# A nanobody against a bacterial DUF5615 domain-containing protein

The starting design is a 112-residue nanobody (VHH) that sits against helices, a strand and a loop of its target, a bacterial DUF5615 domain-containing protein.

Target sequence: MKLLADENIDKPIVARLRVDGHIVFYVAEIGPGLPDNKVIELSNKEEALLLTADKDFGELVFRQSLIMQGVILIRLAGLPSGYKAELVSKVIKEHI

Starting design: EVQLVESGGGLVQAGGSLRLSCVASGITSGLDFMAWYRQPPGNERDWVATIFDDSLNYADSVKGRFTVSRDNAKNTLYLQMNSLEPEDTATYYCWDIREQIWGQGTLVTVSS

Every structure and every change in binding described here is a computational prediction, unconfirmed by measurement. Residues are numbered sequentially along each chain, not by an antibody scheme.

The binder's Phe33, in the CDR1 loop, lies against target Phe25, Ile30, Leu42 and Glu46. Framework residue Tyr37 hydrogen-bonds to the backbone of target Glu29, while framework Trp47 and CDR2 Thr50 bond to that of target Ile30. Further along CDR2, Phe52, Asp53 and Ser55 face the target helix bearing Lys38, Leu42 and Lys45. In CDR3, Trp95 rests on target Glu29, Ile97 meets target Phe25 and Ile30, and Arg98 pairs with target Glu46.

## Polar contacts in CDR2 and CDR3

Thr50→Lys is flagged for a large predicted loss of affinity. The binder's threonine both touches target Ile30 and hydrogen-bonds to its backbone, whereas the lysine variant cannot be placed reliably. A long, charged side chain probably fits poorly so close to a hydrophobic residue, and Thr50 stays.

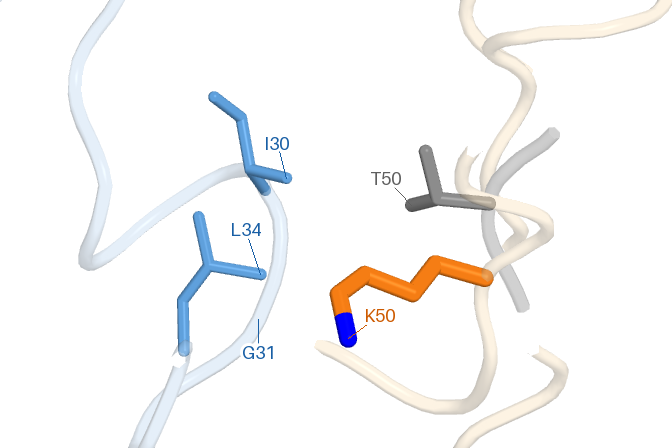
Thr50→Lys, with the old side chain in gray, the new one in orange, and target Ile30, Gly31 and Leu34 in blue. Only one of the repeated predictions is pictured each time, with dashes for its possible hydrogen bonds; only those that persist from model to model count as bonds in the text.

Asp53→Phe modifies CDR2, and predicted affinity holds about steady. Aspartate lies against target Lys45 and forms a salt bridge with it; phenylalanine keeps only the packing. A ring against the lysine's hydrocarbon stem may make up for the lost charge pair. The edit is not kept.

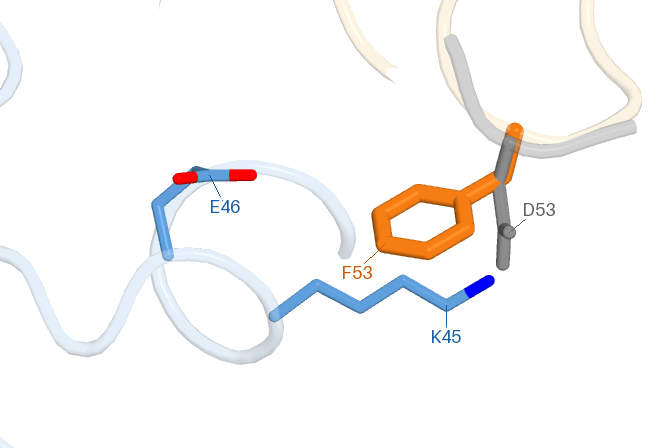
Asp53→Phe beside target Lys45 and Glu46.

Arg98→Leu, in CDR3, is computed to be strongly affinity-reducing. Leucine cannot replace arginine's salt bridge to target Glu46, and no dependable arrangement of the complex emerges. The charge pair likely helps anchor the loop, and Arg98 remains.

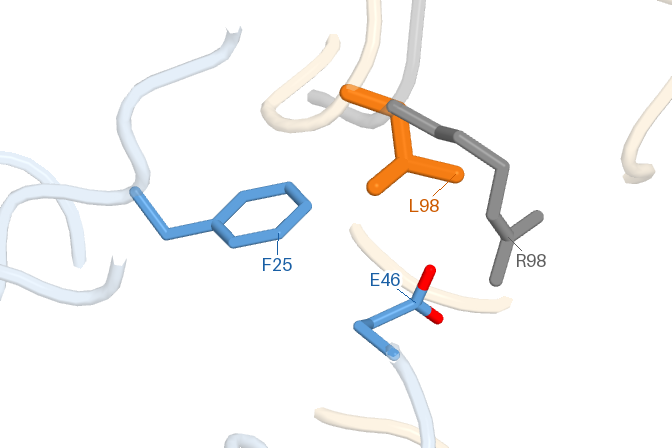
Arg98→Leu with target Phe25 and Glu46.

With Gln100→Tyr, predicted binding is essentially unchanged. This CDR3 glutamine only grazes target Arg18, Val24 and Phe25, while tyrosine leans on Arg18 and hydrogen-bonds to it. Such peripheral contacts may be worth little more than the contacts with water they replace. The starting design is still the best design so far.

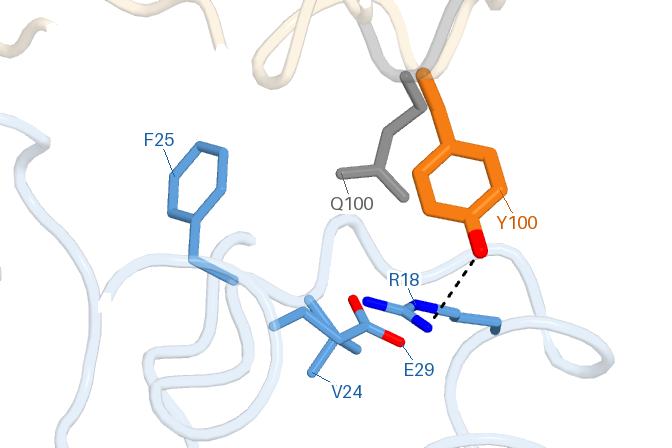
Gln100→Tyr near target Arg18, Val24, Phe25 and Glu29.

## CDR2 opposite target Lys38

The Ser55→Asp variant is expected to gain affinity. Serine's hydrogen bond to target Lys38 becomes a salt bridge. The new carboxylate also lies near the negative target Glu41, but the attraction apparently outweighs that repulsion. This becomes the best design so far, and Asp55 is carried forward.

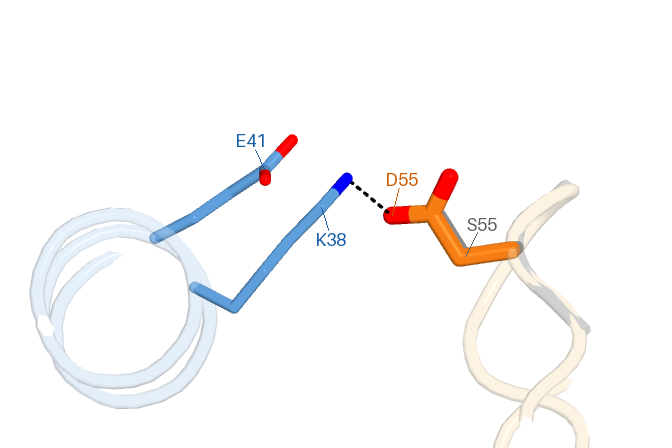
Ser55→Asp with target Lys38 and Glu41.

For Asp55→Lys, the prediction flags a steep drop in affinity. The bridging aspartate gives way to a residue with the same charge as target Lys38, and the binder's placement becomes uncertain. Although target Glu41 could in principle pair with a lysine, Lys38 seems to set the charge preference here. Asp55 stays.

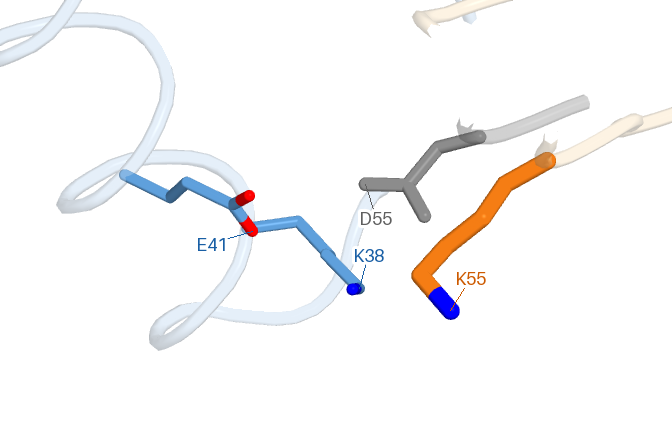
Asp55→Lys with target Lys38 and Glu41.

## CDR1 and CDR3 around target Phe25, Glu29 and Ile30

Phe33→His alters CDR1, and modelled affinity falls sharply. Phenylalanine spans target Phe25, Ile30, Leu42 and Glu46, while the histidine variant yields no trustworthy complex. A smaller, more polar ring is probably a poor match for this largely hydrophobic patch, and the edit is dropped.

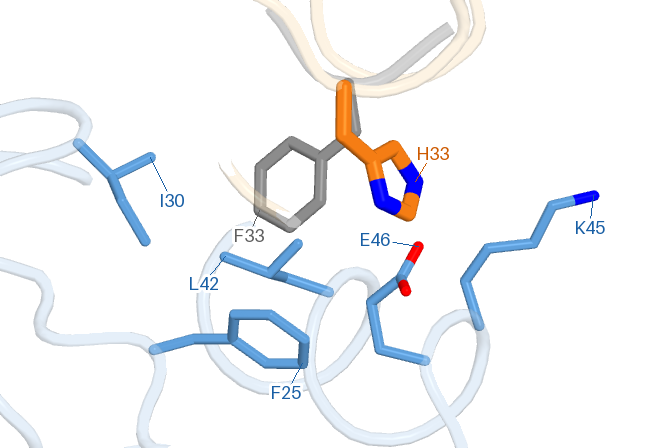
Phe33→His, laid onto the earlier design's pose, with target Phe25, Ile30, Leu42, Lys45 and Glu46.

Trp95→Asp registers as affinity-reducing in the prediction. The CDR3 tryptophan rests against target Glu29, but aspartate makes no lasting contact with the target. Losing the broad ring is a plausible cause, perhaps compounded by bringing a negative charge toward a glutamate. Trp95 is retained.

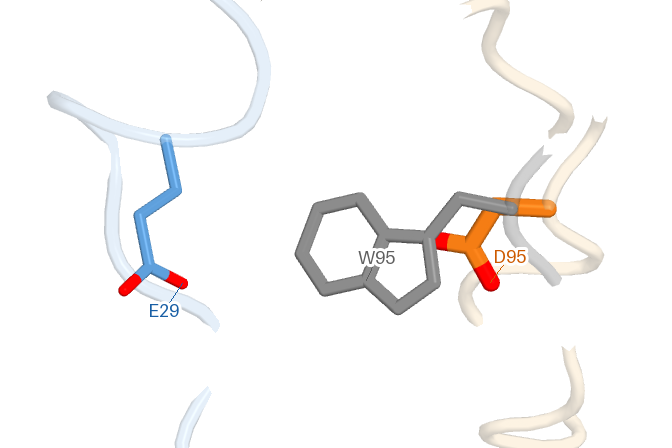
Trp95→Asp beside target Glu29.

With Trp95→Tyr, predicted binding weakens greatly. Tryptophan's contact with target Glu29 is given up, and the variant has no well-defined position on the target. An aromatic ring alone seems insufficient, though the contacts do not explain why tyrosine fares worse than aspartate. The tryptophan again stays.

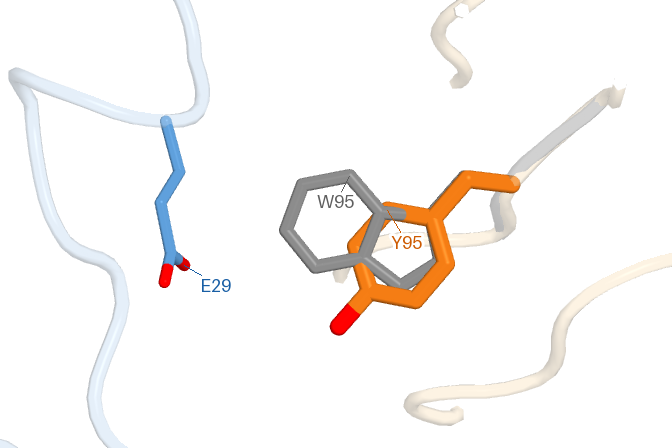
Trp95→Tyr, laid onto the earlier design's pose, beside target Glu29.

The Ile97→Leu variant is expected to lose much of its affinity. Isoleucine fits against target Phe25 and Ile30, whereas with leucine the complex cannot be modelled with confidence. The two side chains are isomers, which suggests that the position of the branch matters here. Ile97 remains.

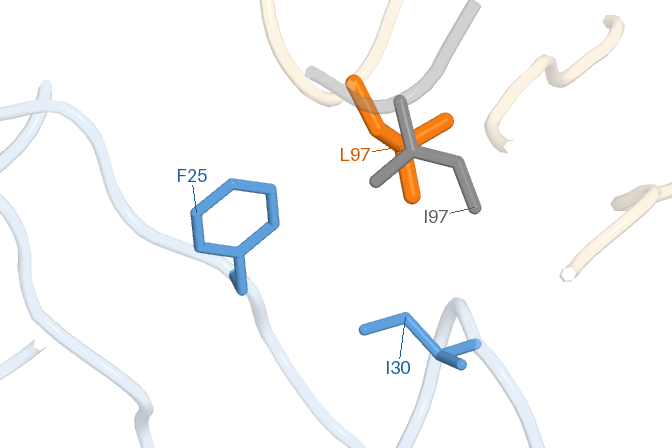
Ile97→Leu with target Phe25 and Ile30.

Phe33→Leu is flagged for a predicted loss of affinity. Leucine still reaches target Leu42 and Glu46 but lets go of Phe25 and Ile30, while binder Arg98 adds packing against target Glu46. Taken with the histidine variant, this suggests that the position needs both hydrophobicity and reach. Phe33 stays.

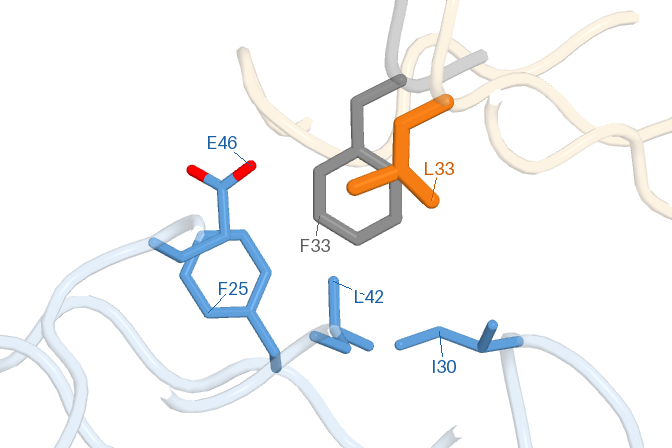
Phe33→Leu among target Phe25, Ile30, Leu42 and Glu46.

## CDR2 along the target helix

Asp53→Tyr changes CDR2, and computed affinity rises. The salt bridge to target Lys45 is exchanged for packing on that lysine, and binder Asp55 now also lies against target Lys38. Phenylalanine made no difference here, so the hydroxyl may help; however, that variant lacked Asp55, so the comparison is imperfect. Tyr53 joins Asp55 in the best design so far.

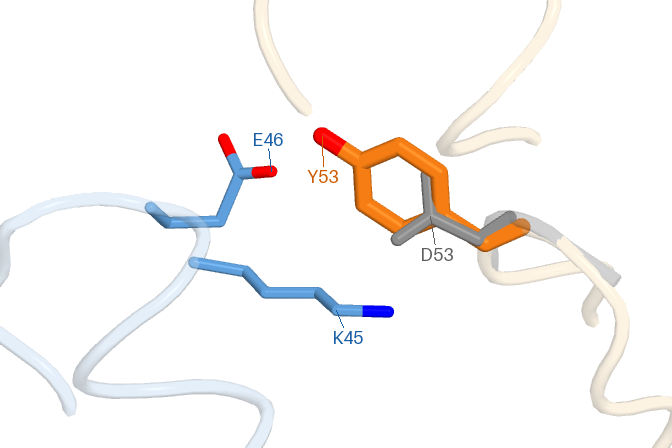
Asp53→Tyr beside target Lys45 and Glu46.

Tyr53→Trp is predicted to be strongly affinity-reducing. Tryptophan touches target Lys45 as tyrosine does, but the binder's neighboring Phe52 loses its own contact with that lysine. The larger ring may crowd the loop, although this modest change hardly accounts for so large a loss. Tyr53 is kept.

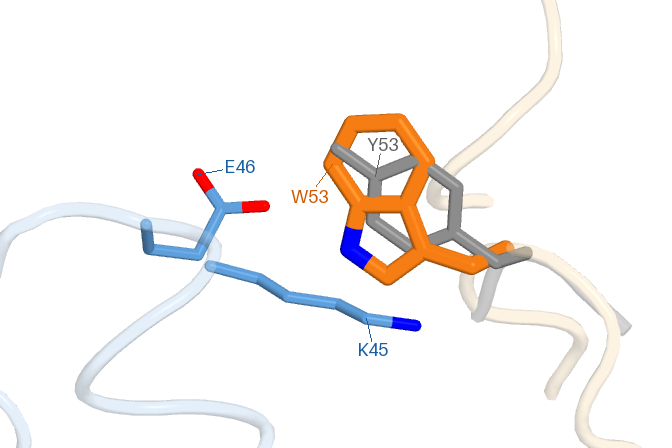
Tyr53→Trp beside target Lys45 and Glu46.

With Tyr53→Arg, modelled binding weakens. Arginine leaves target Lys45 to pack and form a salt bridge with target Glu46, and comes near the like-charged target Lys2. Binder Asp55 gains a bridge to target Lys45, while binder Phe52 moves from that lysine to target Phe25 and Ile30. Binder Phe33 loses target Ile30 and Leu42, which may cost more than the new charge pairs return. The edit is set aside.

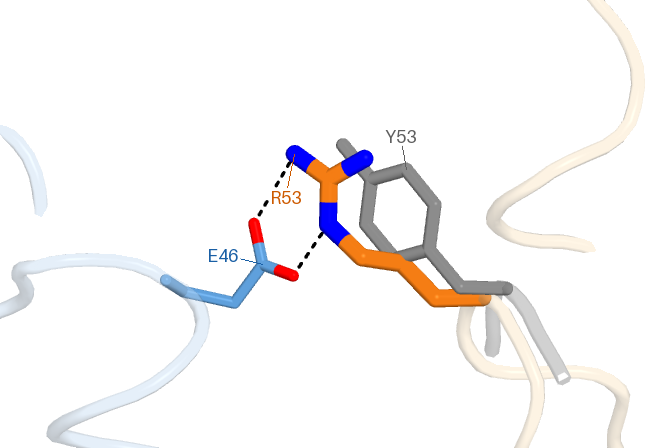
Tyr53→Arg near target Glu46, with the old binder laid onto the new pose.

The Asp55→Leu variant is predicted to lose affinity heavily. The salt bridge and packing with target Lys38 disappear, leucine settles on target Ile30, and the whole binder shifts. Binder Phe33 parts from target Ile30 and Leu42, and binder Tyr37 trades the backbone of target Glu29 for its side chain. New packing by binder Trp47 and Phe52 does not compensate. Asp55, which stays, probably helps hold the binder in register.

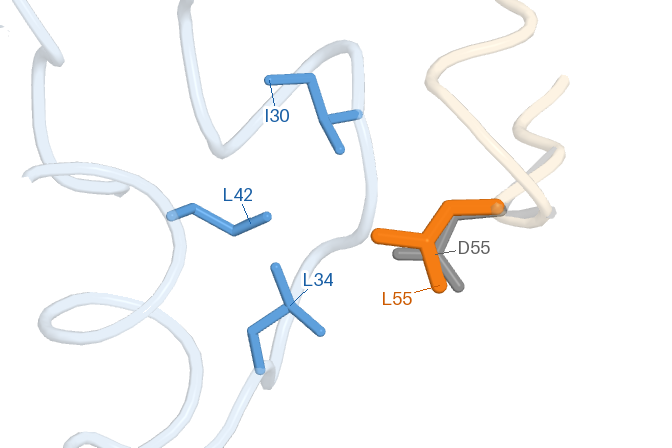
Asp55→Leu with target Ile30, Leu34 and Leu42, the old binder laid onto the new pose.

## CDR3 against target Phe25 and Ile30

For Ile97→Met, the computation flags a large loss of affinity. Where isoleucine sits on target Phe25 and Ile30, methionine leaves the binding arrangement unresolved. As with leucine, hydrophobicity seems not to be enough without isoleucine's compact shape, branched near the backbone. The edit is dropped.

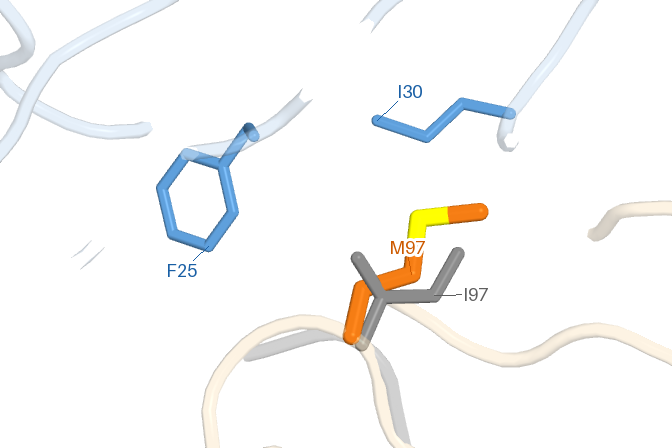
Ile97→Met, laid onto the earlier design's pose, with target Phe25 and Ile30.

Ile97→Phe puts a ring at the same position, and predicted affinity falls. Phenylalanine keeps target Phe25 and Ile30 and adds Glu29, and binder Tyr37, Tyr53 and Gln100 also gain contacts. However, binder Trp95 comes off target Glu29, and binder Asp55 no longer packs against target Lys38. The ring may be displacing a useful neighbor, a reminder that added contacts need not mean a better fit. Ile97 stays.

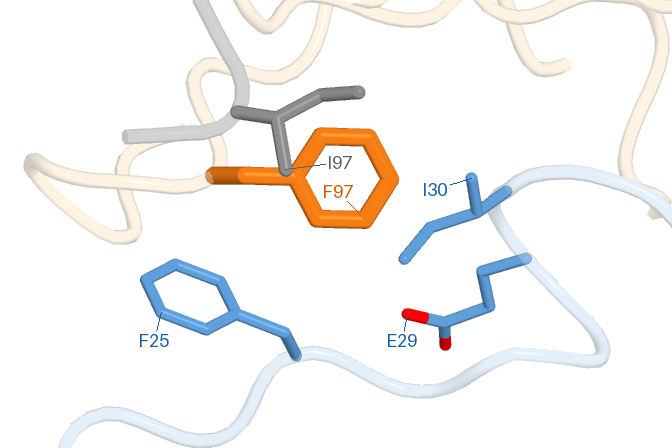
Ile97→Phe with target Phe25, Glu29 and Ile30.

## CDR2 positions 52 and 53

Tyr53→Lys is computed to be strongly affinity-reducing. Lysine keeps the packing on target Lys45 and adds packing and a salt bridge with target Glu46. As in the arginine variant, binder Phe52 swings from target Lys45 to Phe25 and Ile30, while binder Phe33 loses target Ile30 and Leu42. The repeated pattern suggests that a positive charge here pulls the interface away from its preferred packing. Tyr53 remains.

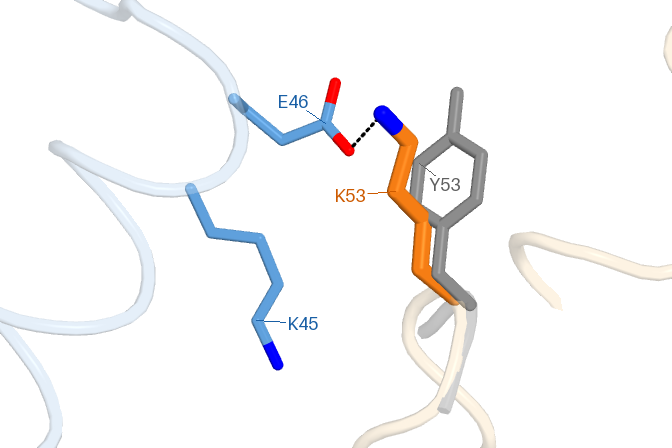
Tyr53→Lys beside target Lys45 and Glu46, with the old binder laid onto the new pose.

With Phe52→Leu, predicted binding improves. Phenylalanine lies against target Leu42, Lys45 and Glu46, whereas leucine meets Leu34 in the target's loop. Binder Tyr53 gains packing on target Glu41 and Leu42 and a hydrogen bond to target Glu46. Some packing is lost: binder Trp47 on target Ile30, binder Asp55 on target Lys38, and binder Ile97 on target Phe25. The smaller side chain plausibly frees room for the tyrosine to lie along the helix. Leu52 is kept.

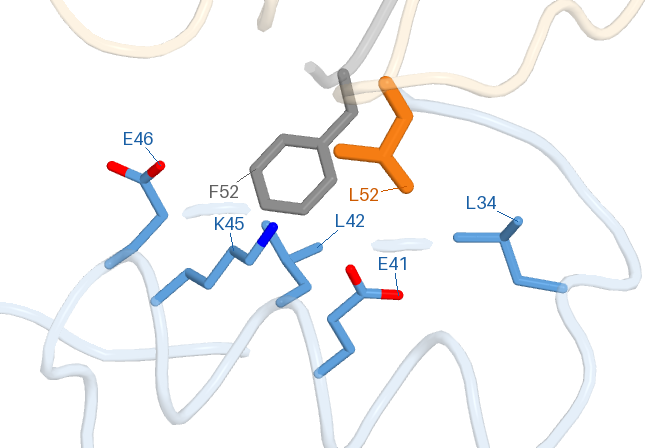
Phe52→Leu with target Leu34, Glu41, Leu42, Lys45 and Glu46.

## The whole interface

The best design overall is Phe52→Leu/Asp53→Tyr/Ser55→Asp, with every retained edit in CDR2. It is predicted to bind far better than the starting design, and its interface is modelled with confidence.

Final design: EVQLVESGGGLVQAGGSLRLSCVASGITSGLDFMAWYRQPPGNERDWVATILYDDLNYADSVKGRFTVSRDNAKNTLYLQMNSLEPEDTATYYCWDIREQIWGQGTLVTVSS

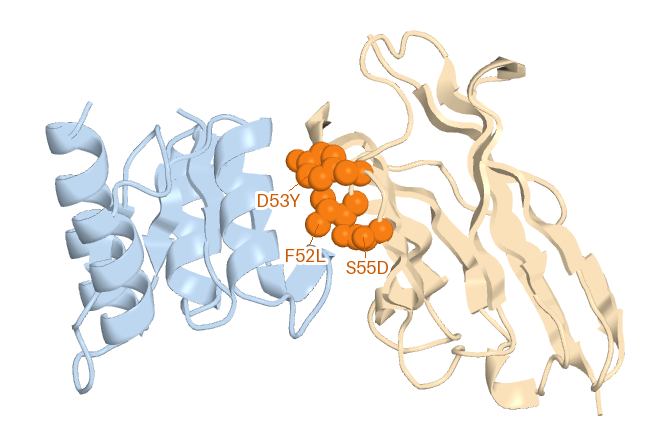
The final complex, with the target in pale blue, the binder in pale orange, and the side chains that differ from the start as orange spheres.

The predictions favor a closely fitted hydrophobic center on the binder: Phe33 across the target's Phe25, Ile30 and Leu42, Ile97 on target Ile30, and Trp95 on target Glu29. Around it, they favor the small, hydrogen-bonding Thr50 and two charge pairs, binder Asp55 with target Lys38 and binder Arg98 with target Glu46. Binder Tyr37 and Trp47 bond to the target's backbone, though no variant tests them. In CDR2, the preferred combination is a medium-sized aliphatic residue, Leu52, beside Tyr53, whose ring covers the target helix while it hydrogen-bonds to Glu46.

The predictions disfavor positive charges at binder positions 50, 53 and 55, a ring as bulky as tryptophan at 53, and leucine in place of the charges at 55 or 98. They also argue against reshaping positions 33, 95 and 97, where even conservative edits are expected to weaken binding.